Designing a minibinder against a Nocardia uniformis DUF397 protein

The target is a DUF397 domain-containing protein from Nocardia uniformis, and the sequence used may represent a single domain of it: MNTSTTAPRSGWFKASFSSQSSNCVEVRFGEASVLIRDSKYHGDPFRQPVVSIPTAIWESFLKIVTGTPVDATVIQRLPVIDRDEGTGRTAIRDLHGVCLVYTADEWMAFTAGIYAGEFTPAAA

The starting binder is a helical protein of 63 residues: SAIAAILATVRELKKAGASENQVLFVFLELLRANRRSGGPDRLSREEVKEAVRQFREIMDAPQ

A model of the two together, with the target as the first chain:
Amino acid sequence: MNTSTTAPRSGWFKASFSSQSSNCVEVRFGEASVLIRDSKYHGDPFRQPVVSIPTAIWESFLKIVTGTPVDATVIQRLPVIDRDEGTGRTAIRDLHGVCLVYTADEWMAFTAGIYAGEFTPAAA
Amino acid sequence: SAIAAILATVRELKKAGASENQVLFVFLELLRANRRSGGPDRLSREEVKEAVRQFREIMDAPQ
Repeated sequence: MNTSTTAPRSGWFKASFSSQSSNCVEVRFGEASVLIRDSKYHGDPFRQPVVSIPTAIWESFLKIVTGTPVDATVIQRLPVIDRDEGTGRTAIRDLHGVCLVYTADEWMAFTAGIYAGEFTPAAA
Repeated sequence: SAIAAILATVRELKKAGASENQVLFVFLELLRANRRSGGPDRLSREEVKEAVRQFREIMDAPQ
């Protein structure tokens, strides 16, 4: 059914590997930053936590997710990724204290999307 | 080849009845190990994308 929604285009997208559940890592490409949020959030949209990564170092973030070495000076500018081995959850914490937590399945889908090239900005 | 070995493992796990997420986990761990190796068998970015494409074909195929 087509709805005549005002298309405040979210511009948010997720990996094609996400399960039929809607829970996933969502990404949006902005002009200066790439934004990450959690689809599990169901509170006030104005207050939804968002991690922001400068576009210039977005590819470096993708490298650290997939285990590729990145220069330590760049790592200092990226969110910290912490895996809780006891729960299997992955947390990302940016320099402003924003924290997003994902299940193992959610993070796997995101990682697969990275390998598939789904989170690389078009040549802009 | 590294792609062939990784995908052979994927096929065997699917044949053995592993869940889609279990197979995906192993596939991603094999890719991660390959990417970290630094050796001559390390897949290029394009080869990794091709491995993912073939993974999806395997998982989408009827059994």

The site centres on a target helix bearing Asp105, Met108, Thr111, Ala112, Tyr115 and Ala116. Around it lie Ser16, Phe17 and Glu118 in loops, and a stretch running from Val65 to Pro69. The binder meets this surface with its second and third helices.

All structures and binding effects here come from computation, not experiment. Each variant is built on the current lead, the best design so far, and compared with it. Changes always refer to binder residues.

What does Arg32→Tyr do in the second helix? It is predicted to leave binding about the same, so the starting design remains the lead. Arginine forms a hydrogen bond to the backbone of the target's Val65, whereas tyrosine rests against Thr66 and Gly67. The new packing may roughly repay the lost bond.

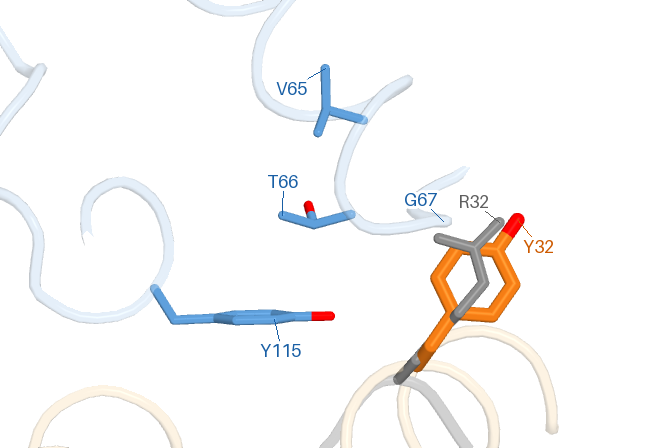
Arg32→Tyr beside the target's Val65, Thr66, Gly67 and Tyr115, with the old side chain gray, the new one orange and target residues blue. These views use one predicted model apiece and draw its polar contacts as dashes; the discussion ignores those that don't recur across predictions.

How does Lys49→Ile fare in the third helix? Predicted binding hardly moves, and the change is not kept. Both side chains lie against the target's Ala116, suggesting that this contact needs no positive charge. The binder's Arg45 also gains a hydrogen bond to the target's Thr120, without evident benefit.

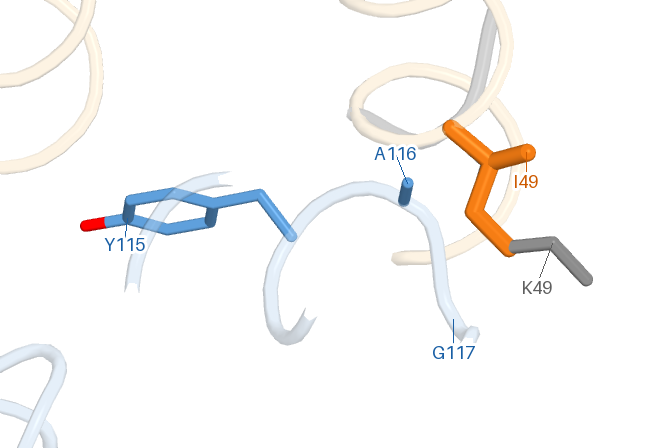
Lys49→Ile with the target's Tyr115, Ala116 and Gly117.

What comes of Leu24→Val/Arg45→Lys/Phe55→Asp? The combination is predicted to weaken binding greatly, leaving no reliable bound arrangement. In the lead, Leu24 only grazes the target's Met108 and Ala112, Arg45 grazes Glu59, and Phe55 packs against Phe17. Putting a charge in place of that aromatic contact is a plausible cause, but none of these changes is tested alone.

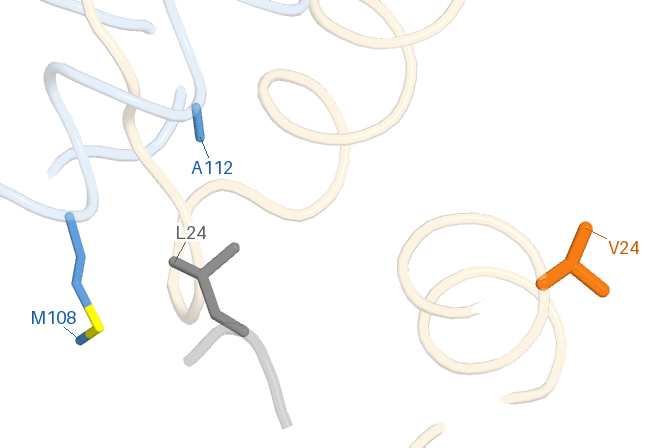
Leu24→Val, overlaid on the earlier design's pose, with the target's Met108 and Ala112.

What happens with Arg32→Gln? This variant is predicted to weaken binding and is dropped. Glutamine gives up the hydrogen bond to the target's Val65 and leans only on Thr66. Tyrosine also reaches Gly67, so glutamine may simply offer too little in exchange.

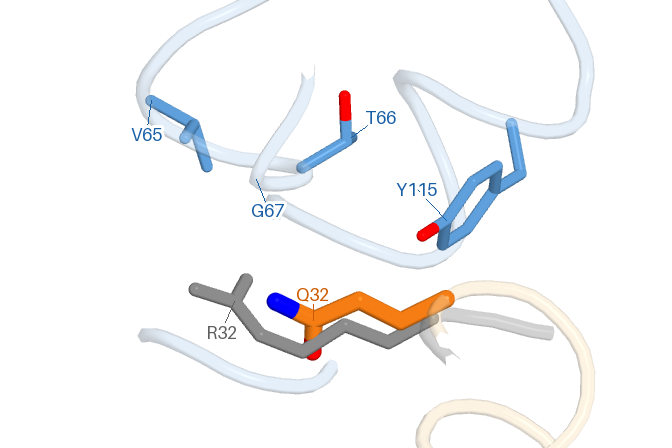
Arg32→Gln with the target's Val65, Thr66, Gly67 and Tyr115.

What is the effect of Val48→His in the third helix? It is predicted to strengthen binding, and the variant becomes the current lead. Histidine sits against the target's Tyr115, as valine did, but its flat ring may suit an aromatic neighbour better. The binder's Leu24 now packs against the target's Phe17 too, so a small adjustment across the interface could contribute.

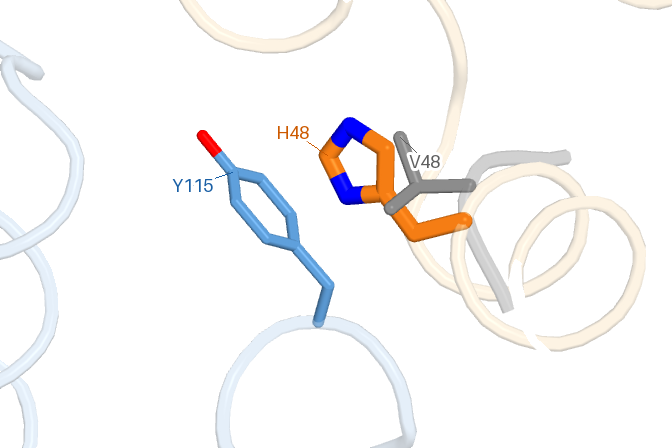
Val48→His with the target's Tyr115.

How does Arg56→His, farther along that helix, compare? Binding is predicted to weaken sharply, and no dependable placement of the binder emerges. Arg56 hydrogen-bonds to the target's Ser16 while lying against Phe17. Histidine, shorter and mostly uncharged, probably cannot do both jobs. The lead keeps its arginine.

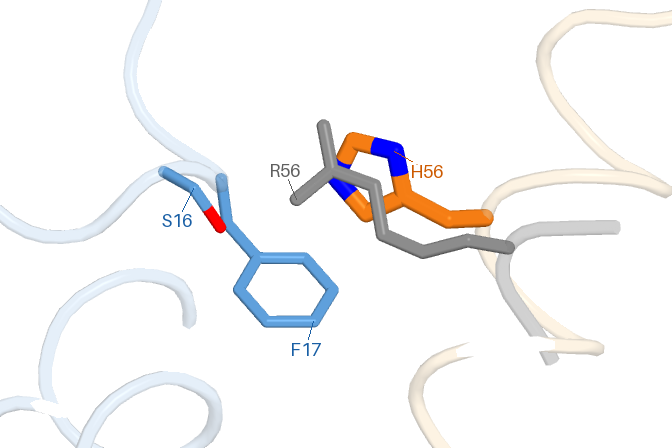
Arg56→His with the target's Ser16 and Phe17.

What does Val52→Ile do in the middle of the third helix? The prediction is weaker binding, so valine stays. Val52 nestles among the target's Phe17, Tyr115 and Ala116, and isoleucine keeps those partners while adding Ala112. Touching more is not necessarily fitting better: the extra carbon may crowd an already filled space.

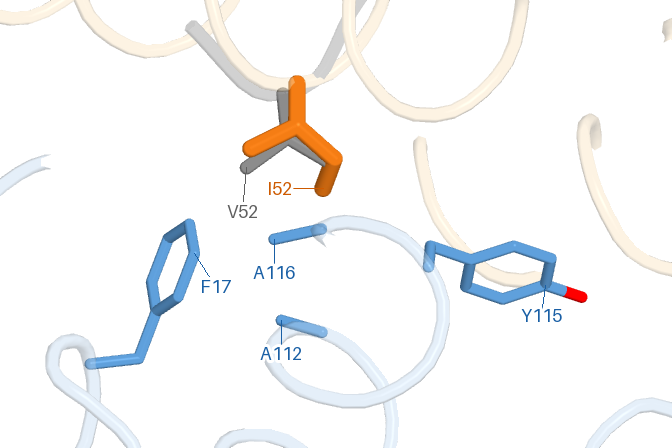
Val52→Ile with the target's Phe17, Ala112, Tyr115 and Ala116.

What follows from Ile3→Met/Arg32→Tyr/Asp41→Gly? Together they are predicted to strengthen binding, and all three pass into the new lead. Position 3 in the first helix and position 41 in a loop make no lasting target contact before or after. In the preceding lead, Arg32 lies near the target's Arg83, a like charge. Tyr32 removes that pairing, packs against Thr66 and Gly67, and makes a hydrogen bond with Tyr115 involving the backbone. The binder's Arg36 also settles against Gly67. Tyrosine is a tempting explanation, but alone it made little difference in the starting design, so the credit belongs to the set.

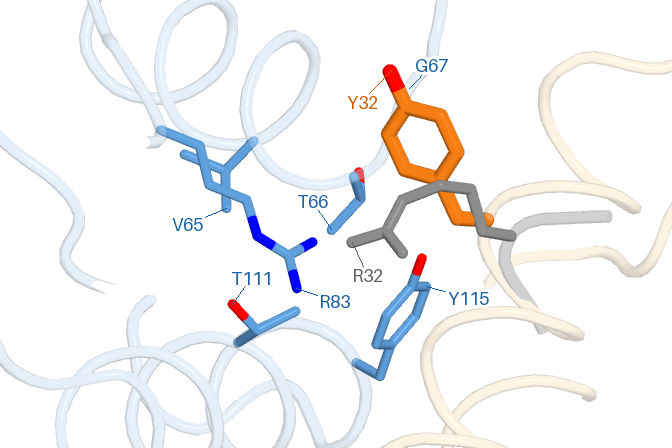
Arg32→Tyr with the target's Val65, Thr66, Gly67, Arg83, Thr111 and Tyr115.

Where does Arg36→Ala/Arg45→Tyr/Val52→Ile leave the design? It is predicted to weaken binding substantially and is set aside. Arg36 packs against the target's Gly67 and hydrogen-bonds to its backbone, while alanine scarcely reaches it. Arg45 forms a salt bridge with the target's Glu59, while tyrosine merely brushes Lys63. Ile52 again adds Ala112 to its neighbours. That change was unfavorable alone, and the lost polar contacts may compound it, though their shares are unknown.

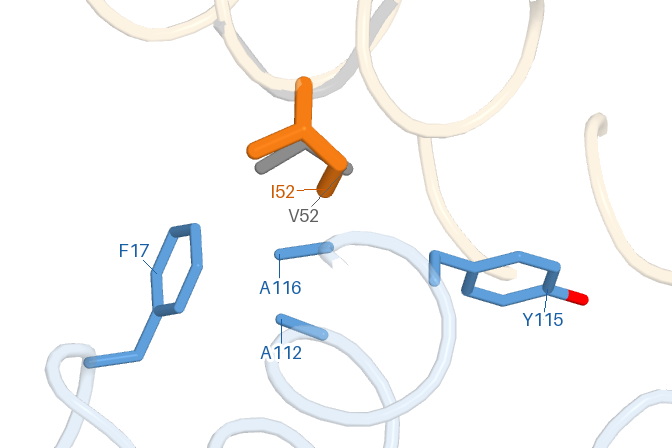
Val52→Ile with the target's Phe17, Ala112, Tyr115 and Ala116.

What about Leu28→Asp in the second helix? A large loss of binding is predicted, with no credible bound structure, so leucine is retained. Leu28 fits against the target's Met108, Thr111, Ala112 and Tyr115 at the heart of the site. Aspartate would bring a charge onto this largely nonpolar surface, probably shedding water with little to compensate.

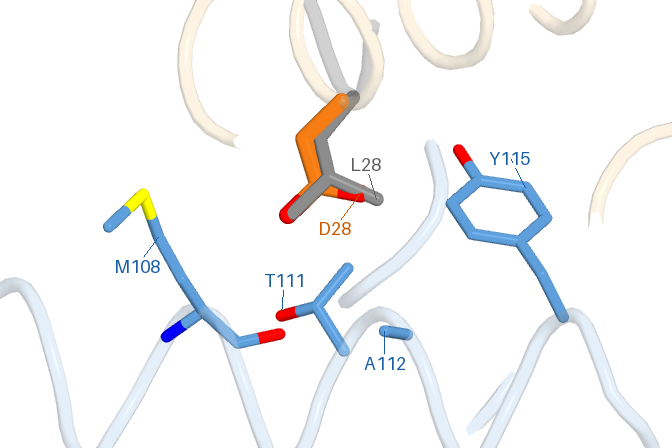
Leu28→Asp, overlaid on the earlier design's pose, with the target's Met108, Thr111, Ala112 and Tyr115.

How does Gln22→Glu/Tyr32→Lys/His48→Ala turn out? This set is predicted to weaken binding, and the lead stands. Position 22 has no stable target contact either way. Lys32 only skims the target's Val65, Thr66 and Tyr115, losing tyrosine's packing and hydrogen bond, and Ala48 hardly reaches Tyr115. The binder's Arg45 also ends up near the target's like-charged Lys63. Removing both rings probably loosens the fit, but the effects cannot be separated.

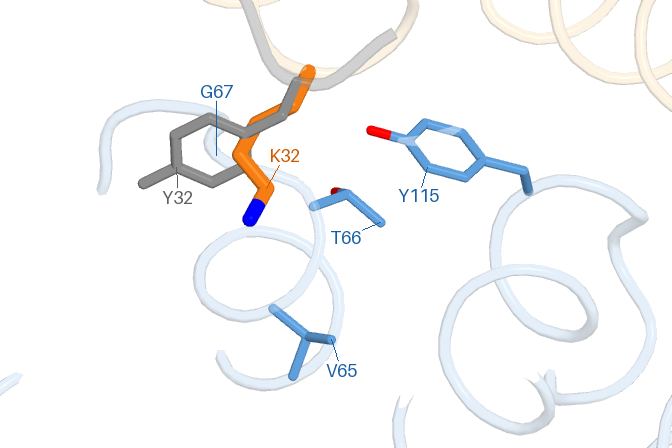
Tyr32→Lys with the target's Val65, Thr66, Gly67 and Tyr115.

What does Arg35→Lys do in the second helix? It is predicted to weaken binding severely, and the binder no longer docks convincingly. Arg35, which stays in the lead, runs along the target's Thr66, Gly67 and Thr68 and hydrogen-bonds to Thr68. Lysine preserves the charge, so charge alone is apparently not enough here.

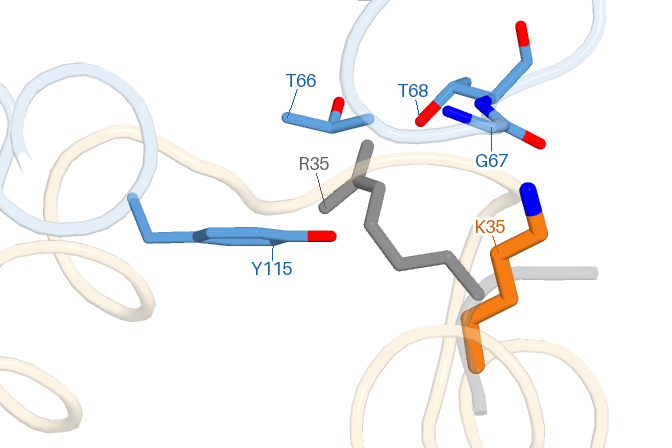
Arg35→Lys, overlaid on the earlier design's pose, with the target's Thr66, Gly67, Thr68 and Tyr115.

And Arg35→Gln at the same position? Glutamine is predicted to strengthen binding and is carried forward in a new lead. It keeps the hydrogen bond to the target's Thr68, though its packing narrows to Gly67. Arginine and glutamine both end in flat hydrogen-bonding groups, unlike lysine, which may matter against this loop. The contacts do not explain why glutamine outdoes arginine.

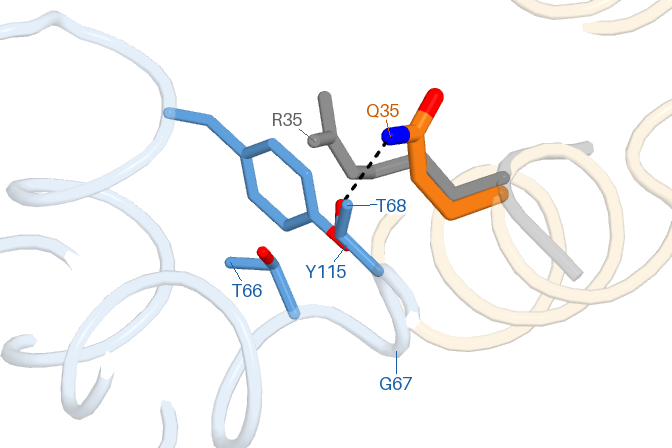
Arg35→Gln with the target's Thr66, Gly67, Thr68 and Tyr115.

What results from Lys49→Arg? Predicted binding is essentially unchanged, and lysine remains. Either residue packs against the target's Ala116 and forms a backbone-to-backbone hydrogen bond with Tyr115. That bond uses no side-chain atoms, which fits the tolerance also seen with isoleucine.

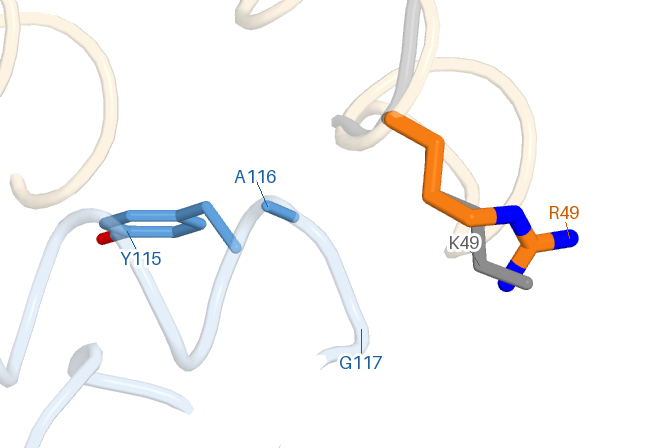
Lys49→Arg with the target's Tyr115, Ala116 and Gly117.

What is the effect of Glu29→Ala in the second helix? It makes little difference to predicted binding, so the lead keeps glutamate. Glu29 forms a salt bridge with the target's Arg83, whereas alanine has no consistent partner. The bridge may be worth little because water competes for both charges.

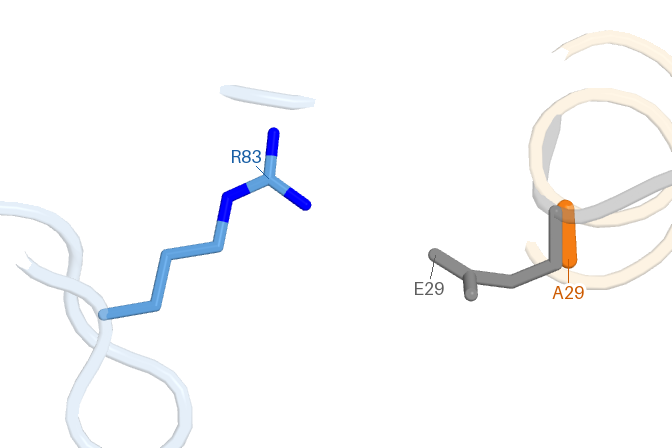
Glu29→Ala with the target's Arg83.

How does Arg56→Tyr fare? The change is predicted to weaken binding greatly, with no trustworthy complex, and is discarded. In the current lead, Arg56 hydrogen-bonds to the target's Ser16, lies against Phe17 and forms a salt bridge with Glu118. Like histidine, tyrosine offers a ring but lacks arginine's flexible reach and steady positive charge, which this spot seems to need.

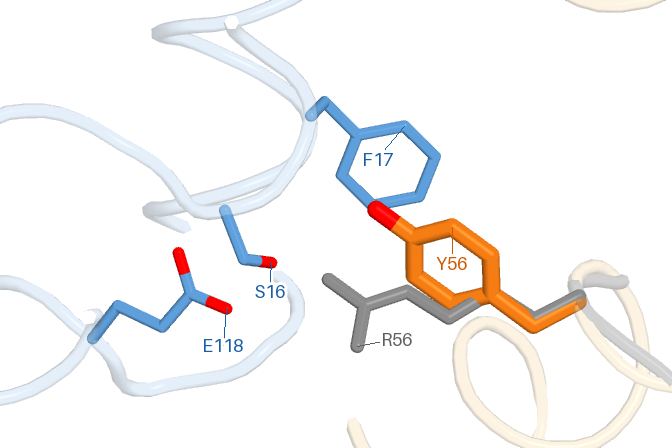
Arg56→Tyr, overlaid on the earlier design's pose, with the target's Ser16, Phe17 and Glu118.

What comes of Leu24→Phe/Arg42→Phe/Arg45→Glu? Much weaker binding is predicted, with the binder's position left uncertain, and the lead is unchanged. In that lead, Leu24 packs against the target's Phe17, the loop residue Arg42 just brushes Pro69, and Arg45 pairs with Glu59. Glu45 would turn that attraction into repulsion, and Phe24 might be too bulky, but no single cause is isolated.

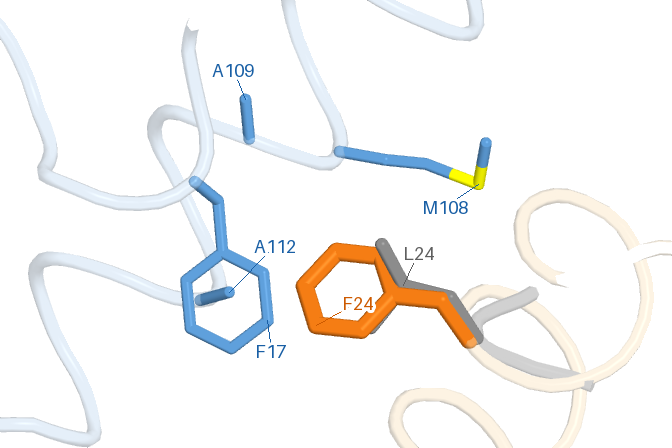
Leu24→Phe, overlaid on the earlier design's pose, with the target's Phe17, Met108, Ala109 and Ala112.

The best design overall carries Ile3→Met/Arg32→Tyr/Arg35→Gln/Asp41→Gly/Val48→His. It is predicted to bind far more strongly than the starting design, with a confidently modelled interface.

Its sequence is: SAMAAILATVRELKKAGASENQVLFVFLELLYANQRSGGPGRLSREEHKEAVRQFREIMDAPQ

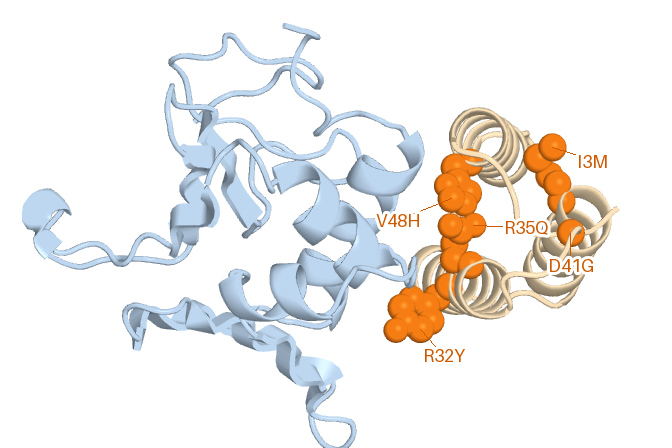
The whole final complex, with the target pale blue, the binder pale orange and side chains that differ from the start as orange spheres.

What does this target want from a binder? The predictions favor a closely fitted nonpolar centre, with the binder's Leu28 on the target's Met108, Thr111, Ala112 and Tyr115, and a compact Val52 among Phe17, Tyr115 and Ala116. Histidine is preferred to valine at binder position 48, beside Tyr115. The binder's Leu24, Phe25, Leu31 and Phe55 extend the packing, and Asn21 hydrogen-bonds to the target's Asp105, though none of these is tested alone.

Around that centre, the predictions favor arginine at binder position 56, facing the target's Ser16, Phe17 and Glu118, and glutamine at 35, hydrogen-bonding to Thr68. The binder's Tyr32 and Arg36 against the Gly67 region, and Arg45 opposite Glu59, also look worth keeping, although their support comes from combined changes. Binder positions 29 and 49 tolerate the replacements tried.

The predictions argue against aspartate at binder position 28, the extra bulk of isoleucine at 52, histidine or tyrosine at 56, lysine at 35 and glutamine at 32. Even a swap that preserves charge or adds a contact can be predicted to weaken binding.